Changing a nanobody's contacts with ribosomal protein bL21, one variant at a time

The target is bL21, a bacterial protein of the large ribosomal subunit, where it helps hold ribosomal RNA in place. The binder is a nanobody, a single antibody domain that usually grips its target through three loops, CDR1, CDR2 and CDR3.

Target sequence: MYAILETGGLQFKVTKGEVLKIPKLGTEPKEEVVFEKILLAAEKDKILIGKPYIKGAKVTAEVLANGKSPKVIVFKFKRRVKYRRKRGHRQDYTEIKINEIKLPKA

Starting nanobody: QVQLQESGGGLVQAGGSLRLSCAASGRTFSLLTMGWFRQAPGKEREFVAAINLVRGKTYDADSVKGRFAISRDNAKNTVYLQMNSLKPEDTAVYYCAAARISRKRLPERRVNYWGQGTQVTVSS

In silico complex, binder last:
């Protein structure tokens, strides 16, 4: 079973027990948090698709750490503006471990 | 916004039992924890018990372990605190608390919503 959650303006495919880094939350290590913006969930042969979010779906996760990523040199995404401008920049992140993917009752 | 309404406080003799209720209303979907704090006269507010609203796991303060039990009724967004073997030192105002996060011992600073409190008085 997996879900696609939205946080920090980005989407992440997640499964129970998975560890991933997401944009920083205002949270501390050992806290559990909940994500309510669930775009899609798949369980065995069943797929739920949100409009845009699945009502009643939740993903919970344990916060493992907060940190800053290594420097990233951003290459322009728009072809009309390409520059080697700002040196790299570090993005704040929160590392989480997925605890539960809870779906609404059918 | 979430509103919390406690009930069930009162006067009880030492050794007696009392059951507190807390009903949550409003935008309760985002809550991950509900629980109880208490404040005795002249003391700081302290954690009593909490329950994780998704997994159902409970946490109790050492001072009440074995005597108090927290539980919930999902159908009514209601949390209960069963208080047994009450002692005079359990006399306090009991506050329902709700949070968008969960932790073994919910720190007061992480509480997002408070009830107005209900008085529990345990006479000798």
């Amino acid at each position: 079973m997996y879900a696609i959650l939205e946080t920090g303006g980005l989407q992440f495919k997640v499964t129970k027990g998975e560890v991933l880094k997401i944009p920083k939350l205002g949270t501390e290590p050992k806290e559990e948090v909940v994500f309510e913006k669930i775009l899609l969930a798949a369980e065995k042969d069943k797929i739920l698709i949100g409009k845009p979010y699945i009502k009643g779906a939740k993903v919970t996760a344990e916060v493992l750490a907060n940190g800053k990523s290594p420097k990233v040199i951003v290459f322009k995404f728009k072809r009309r503006v390409k520059y080697r401008r700002k040196r790299g920049h570090r993005q704040d992140y929160t590392e989480i471990k997925i605890n539960e993917i809870k779906l609404p009752k059918a | 916004q979430v509103q919390l309404q406690e009930s069930g406080g009162g006067l009880v003799q030492a050794g007696g039992s009392l059951r507190l209720s807390c009903a949550a209303s409003g935008r309760t979907f985002s809550l991950l924890t509900m629980g109880w704090f208490r404040q005795a006269p002249g003391k700081e507010r302290e954690f009593v018990a909490a329950i994780n609203l998704v997994r159902g796991k409970t946490y109790d303060a050492d001072s009440v372990k074995g005597r108090f039990a927290i539980s919930r009724d999902n159908a009514k967004n209601t949390v209960y605190l069963q208080m047994n073997s009450l002692k005079p030192e359990d006399t306090a105002v009991y506050y329902c608390a709700a949070a968008r996060i969960s932790r073994k011992r919910l720190p007061e600073r992480r509480v997002n919503y408070w009830g107005q409190g209900t008085q529990v008085t345990v006479s000798s």

Residues are numbered sequentially along each chain, not by an antibody scheme. All structures and binding outcomes here are computed estimates, and only experiments could confirm them.

The site on bL21 combines strand residues (Lys30 to Val34, Lys58, Thr60, Glu100, Lys102) with nearby loops (Gly26 to Pro29, Glu36, Gly56). It is rich in charge, with a small greasy patch at Val33 and Val34. In the starting model, CDR1 lays Phe29 and Leu32 against the strands. CDR2 adds Asn52, Val54 and Arg55. CDR3 brings Ile101, Ser102 and three arginines, 103, 109 and 110, which face the acidic Glu28 and Glu31. Each variant below is compared with the working design, the best one so far.

1. Ser102 sits in CDR3 and pairs backbone to backbone with the target's Glu32. What does a greasy, branched side chain do there, with the mutation Ser102 to Ile? The variant is predicted to bind much more weakly, so the starting design stays. The model cannot place Ile102 with confidence, so there are no new contacts to explain the drop. Branched bulk may sit poorly beside this strand.

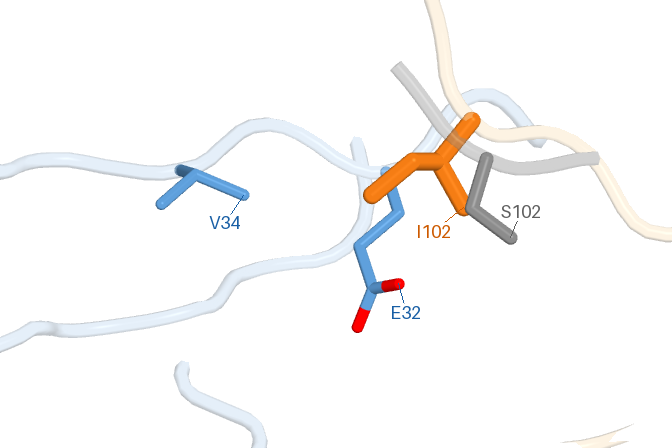
Ser102 to Ile near the target's Glu32 and Val34, with the old side chain gray, the new one orange and the target's residues blue. Each close-up shows one of several predicted models, with close polar atoms joined by dashes; the text follows the consensus of the predictions, so the two can differ.

2. What if the same position takes a flat aromatic ring instead, Ser102 to Phe? This variant is predicted to bind much more tightly and becomes the working design. The backbone pairing with Glu32 survives. Nearby, the binder's Leu32 now also touches the target's Val34, and Arg55 rests on Asn99. No steady contact is listed for the ring itself, so the contacts only partly explain the size of the gain.

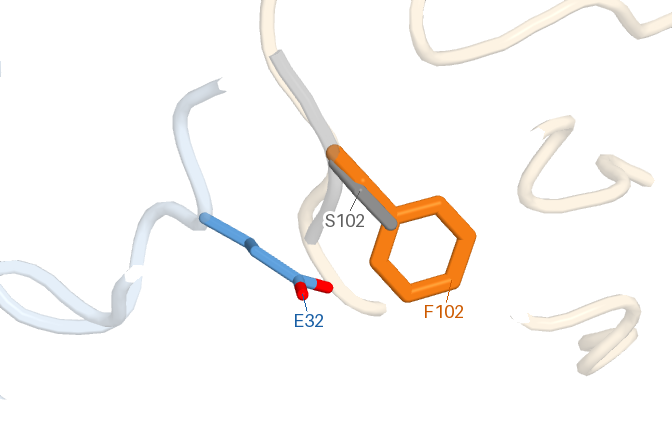
Ser102 to Phe beside the target's Glu32.

3. Can CDR1 and CDR3 change together, with Phe29 to Leu, Leu31 to Tyr and Arg110 to Gln? The triple variant is predicted to bind much more weakly and is dropped. Before the change, Phe29 touches Glu36 and its backbone bonds to Lys58, Leu31 makes almost no contact, and Arg110 forms a salt bridge with Glu31. Gln carries no charge, so it cannot replace that salt bridge, but the model gives no reliable placement and the three mutations cannot be separated.

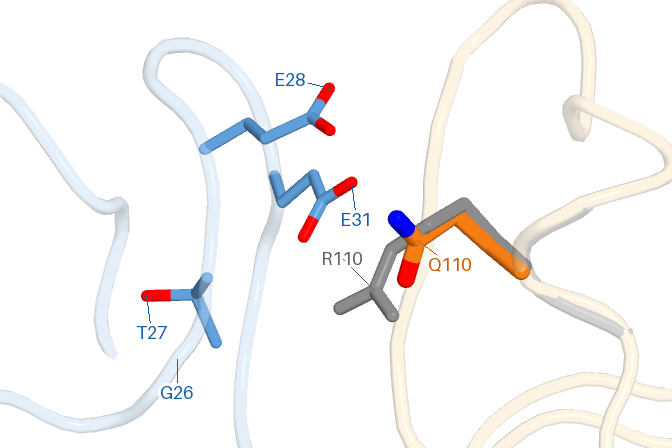
Arg110 to Gln, laid onto the earlier pose, near the target's Gly26, Thr27, Glu28 and Glu31.

4. Does position 102 accept a long, positive side chain, Phe102 to Arg? On its own, this mutation is predicted to bind much more weakly, and Phe102 stays. Glu32 is acidic and close by, so an arginine might look welcome. Yet the predicted pose is not trustworthy, and the contacts cannot say why. The loss does suggest that charge is no substitute for the aromatic ring.

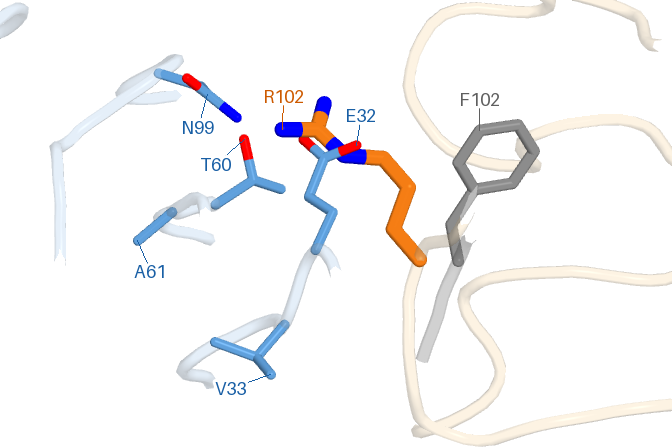
Phe102 to Arg, laid onto the earlier pose, near the target's Glu32, Val33, Thr60, Ala61 and Asn99.

5. What if that arginine comes with a smaller neighbor, Ile101 to Ser plus Phe102 to Arg? The pair is predicted to bind much more weakly, and the working design is unchanged. Ile101 normally packs against the target's Glu31, and the small, polar Ser offers much less surface for that. Phe102 to Arg already fails alone, so this variant says little about Ser101 itself, and its pose is again uncertain.

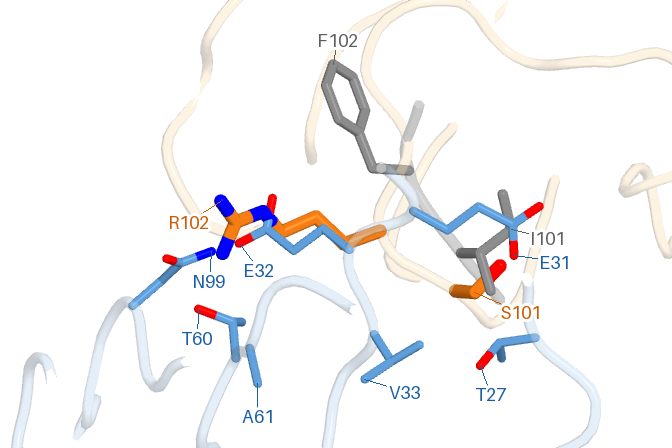
Ile101 to Ser and Phe102 to Arg, laid onto the earlier pose, near the target's Thr27, Glu31, Glu32 and Val33.

6. How about Leu32 to Phe, Arg100 to Gln and Ile101 to Asn together? This variant is predicted to bind much more weakly and is not kept. In the working design, Leu32 covers Glu32, Val33 and Val34, Ile101 lies on Glu31, and Arg100 makes only fleeting contact. Asn is polar where Ile is greasy, which may cost some packing, but without a dependable pose the blame cannot be assigned.

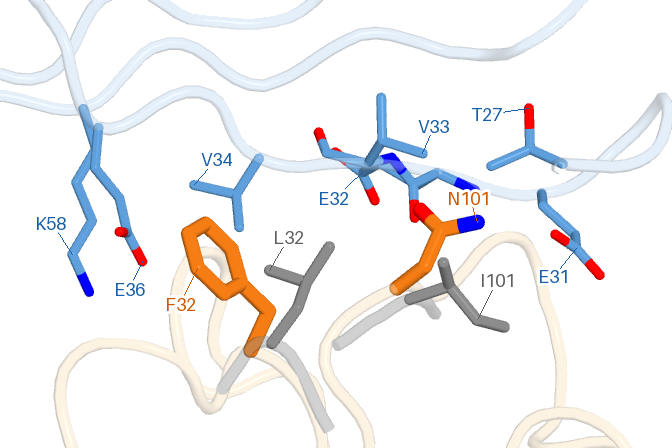
Leu32 to Phe and Ile101 to Asn, laid onto the earlier pose, near the target's Glu31, Glu32, Val33 and Val34.

7. Do close relatives serve as well in CDR3, with Phe102 to Tyr, Arg109 to Lys and Arg110 to Tyr? Together they are predicted to bind much more weakly, so all three are discarded. Two of the swaps are mild: Tyr keeps a ring, and Lys keeps a positive charge. Arg110 to Tyr is not, since it removes the charge that meets Glu31. That may be the costly step, though the model settles on no clear arrangement to test the idea.

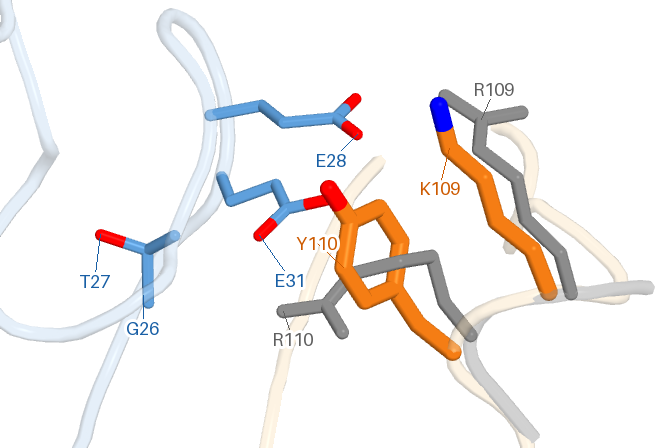
Arg109 to Lys and Arg110 to Tyr, laid onto the earlier pose, near the target's Gly26, Thr27, Glu28 and Glu31.

8. Ser30, in CDR1, reaches Glu36 only through its backbone. What happens with Ser30 to Arg, alongside Arg105 to Pro in CDR3? The variant is predicted to bind more tightly, and both mutations are carried forward. The backbone bond to Glu36 goes, but the Arg30 side chain now lies against that residue, a sensible match of opposite charges. Position 105 has no steady target contact before or after. Since the two arrive together, the gain belongs to the pair.

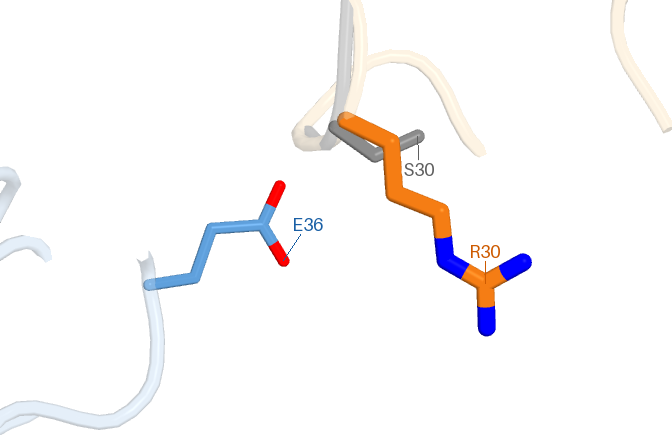
Ser30 to Arg beside the target's Glu36.

9. Could an aromatic ring replace the new arginine, with Arg30 to Tyr, Phe102 to Val and Arg110 to Ile? This variant is predicted to bind much more weakly, and the working design stands. Two positive charges near Glu36 and Glu31 disappear, along with the ring at 102. Losing the charges plausibly hurts on such an acidic stretch, but the pose is unclear and the shares cannot be divided.

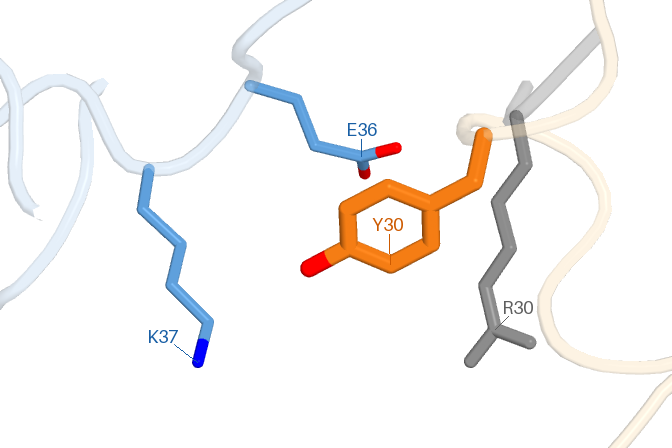
Arg30 to Tyr near the target's Glu36 and Lys37.

10. In CDR2, Asn52 hydrogen-bonds to Glu32 and Arg55 forms a salt bridge with it. What do Asn52 to Asp and Arg55 to Tyr do? They are predicted to bind much more weakly, and neither is kept. Asp places a negative charge near the negative Glu32, while Tyr gives up the positive one, so repulsion is a reasonable suspicion. The model does not commit to a pose that could confirm it.

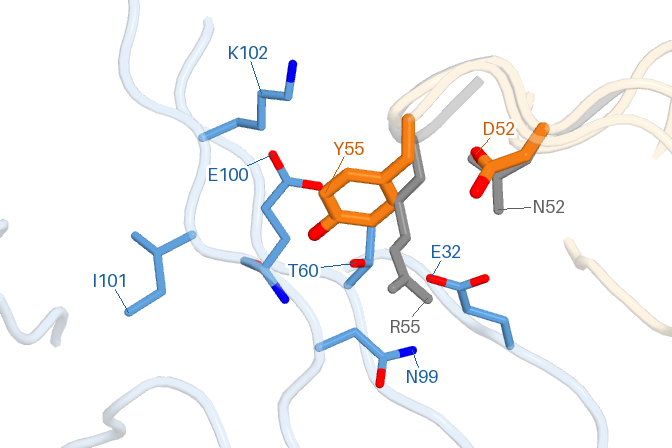
Asn52 to Asp and Arg55 to Tyr, laid onto the earlier pose, near the target's Glu32, Thr60, Asn99 and Glu100.

11. What about Phe29 to Tyr, Leu32 to Phe and Arg109 to Asn? The trio is predicted to bind much more weakly and is set aside, this time with contacts to inspect. Tyr29 still touches Glu36 but loses its backbone bond to Lys58. Phe32 keeps Leu32's contacts and adds Thr60. Asn109 has no charge and loses the salt bridge with Glu28. Elsewhere, Arg55 bonds to Thr60, Phe102 touches Glu32 and Arg103 pairs with Glu31, while Asn52 lets go of Glu32 and Arg55 leaves Asn99. The losses seem to outweigh the gains, but no single mutation can be blamed.

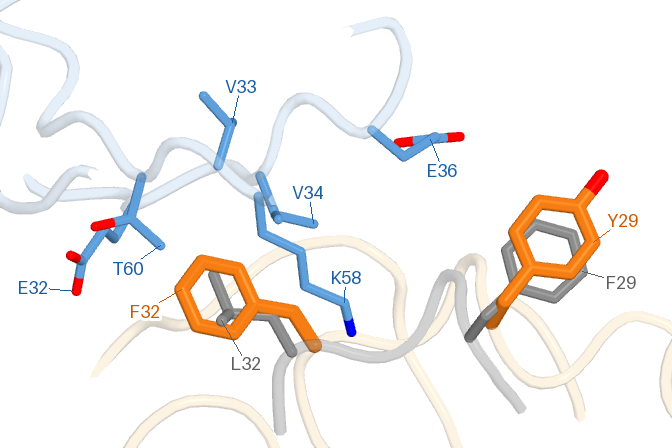
Phe29 to Tyr and Leu32 to Phe near the target's Val33, Val34, Glu36, Lys58 and Thr60.

12. Can the first two loops take Arg30 to Tyr, Leu32 to Asp and Arg55 to Pro? This variant is predicted to bind much more weakly, and nothing changes in the working design. Asp32 would set a negative charge beside Glu32 and the greasy valines, a poor match on paper. Arg55's salt bridge with Glu32 also has no replacement in Pro. The placement is too uncertain to weigh these effects.

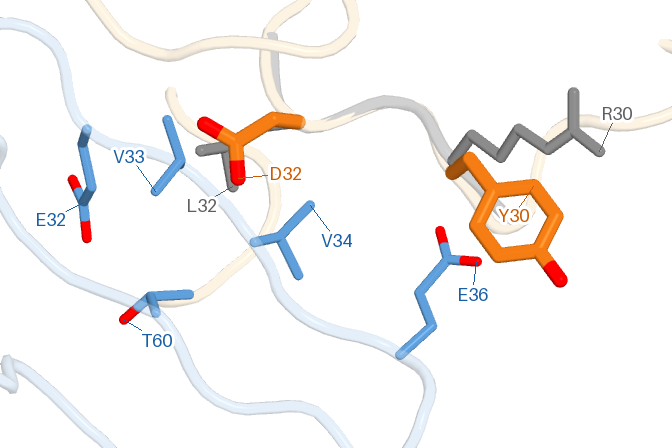
Arg30 to Tyr and Leu32 to Asp, laid onto the earlier pose, near the target's Glu32, Val33, Val34 and Glu36.

13. What do Phe29 to Met, Asn52 to His and Lys57 to Ser do together? They are predicted to bind more tightly, and all three join the working design. Met29 keeps the backbone bond to Lys58 and shifts its packing from Glu36 to Lys58. His52 keeps the hydrogen bond to Glu32 and adds packing against it, perhaps because its ring offers more surface than Asn. Residue 57 has no steady target contact either way, and Arg55 loses its touch on Asn99. The credit is shared.

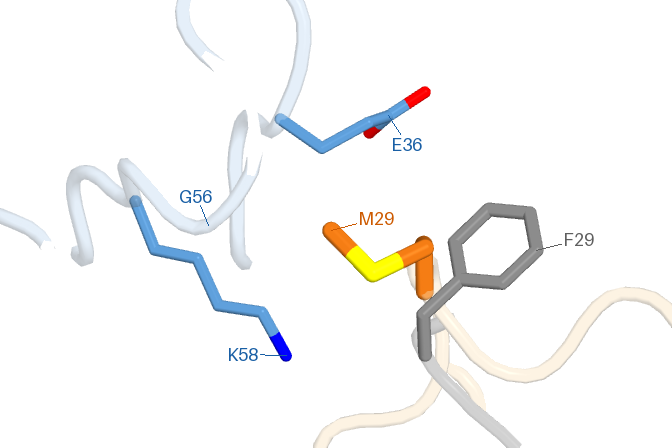
Phe29 to Met near the target's Glu36, Gly56 and Lys58.

14. Would a positive charge at 101 suit the acidic target, Ile101 to Lys? This single mutation is predicted to bind much more weakly, so Ile101 stays. Lys101 bonds to the backbone of Gly26 and packs on Thr27, and Arg110 gains a salt bridge with Glu28, but the packing on Glu31 is lost. The extra polar contacts apparently do not repay the cost of replacing a greasy side chain with a charged one.

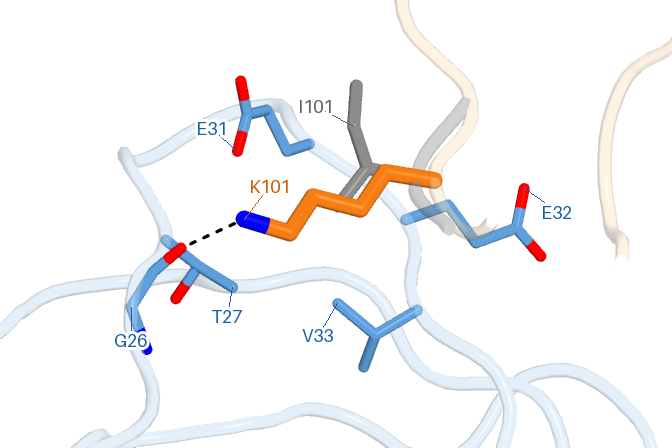
Ile101 to Lys near the target's Gly26, Thr27, Glu31 and Val33.

15. Val54, in CDR2, packs on Thr60 and Lys102. Does a larger ring do more, Val54 to Tyr? It is predicted to bind much more weakly, and Val54 remains. Tyr54 gains a hydrogen bond and packing at Lys58 and still touches Thr60, but it leaves Lys102, and His52 no longer packs on Glu32. The bulkier side chain may be disturbing its neighbors.

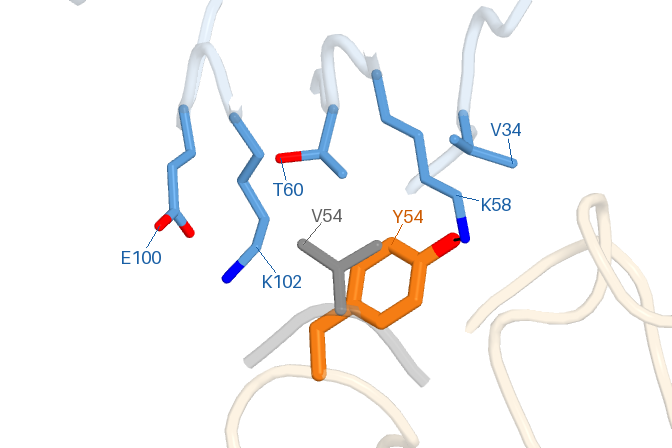
Val54 to Tyr near the target's Lys58, Thr60 and Lys102.

16. What if Leu32 becomes a polar ring, Leu32 to His? Alone, this is predicted to bind much more weakly, and Leu32 is retained. His32 keeps Val34 but loses Glu32 and Val33. Met29's backbone bond to Lys58, Arg30's packing on Glu36 and His52's bond to Glu32 vanish too. Val54 gains Val34, and Arg55 gains Thr60 and a salt bridge with Glu100, without making up the difference. A polar side chain is probably a poor partner for the valines.

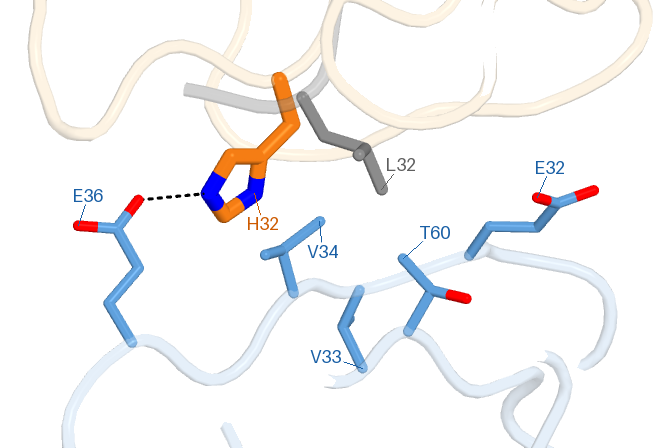
Leu32 to His near the target's Glu32, Val33, Val34 and Glu36.

17. Does arginine manage at 101, Ile101 to Arg? It is predicted to bind more weakly, and Ile101 keeps its place. On paper the contacts look richer: a bond to the backbone of Leu25, packing on Thr27 and Val33, a salt bridge with Glu31, and another from Arg110 to Glu28. As with lysine, the likely catch is the cost of burying charge where a greasy side chain sat.

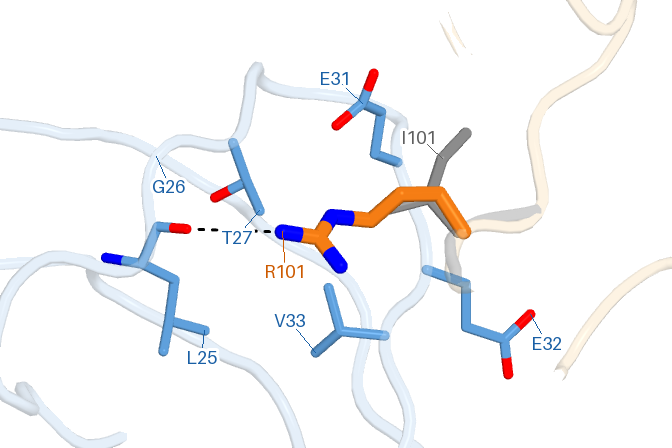
Ile101 to Arg near the target's Leu25, Thr27, Glu31 and Val33.

The best design overall is the one from variant 13, with Met29, Arg30, His52, Ser57, Phe102 and Pro105. It is predicted to bind much more tightly than the starting nanobody.

Final nanobody: QVQLQESGGGLVQAGGSLRLSCAASGRTMRLLTMGWFRQAPGKEREFVAAIHLVRGSTYDADSVKGRFAISRDNAKNTVYLQMNSLKPEDTAVYYCAAARIFRKPLPERRVNYWGQGTQVTVSS

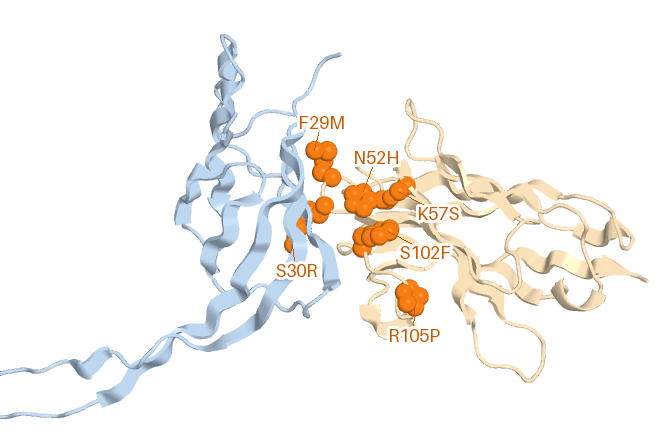
The whole complex, with bL21 in pale blue, the nanobody in pale orange, and the side chains that differ from the start as orange spheres.

What does this target want from a binder? The predictions favor a greasy core flanked by positive charge. The clearest lessons come from single mutations. Position 102 favors Phe, while Ile and Arg fail there. Position 101 favors Ile, and even well-connected Lys and Arg do worse. Position 32 favors Leu over His, and position 54 favors the compact Val over Tyr.

Other lessons are looser because mutations came together. Arg30 near Glu36, and Met29 with His52 near Lys58 and Glu32, belong to variants that improve. Arg55, Arg109 and Arg110 pair with Glu32, Glu28 and Glu31, and every variant that replaces one of them does much worse, always with other changes present. Arg103 also faces Glu28 and Glu31 but is never varied.

So the predictions favor keeping arginines opposite the glutamates, and avoiding acidic side chains near Glu32 and charged or polar ones in the greasy spots at 32 and 101. They also warn against counting contacts: several variants gain salt bridges or hydrogen bonds and are still predicted to bind more weakly.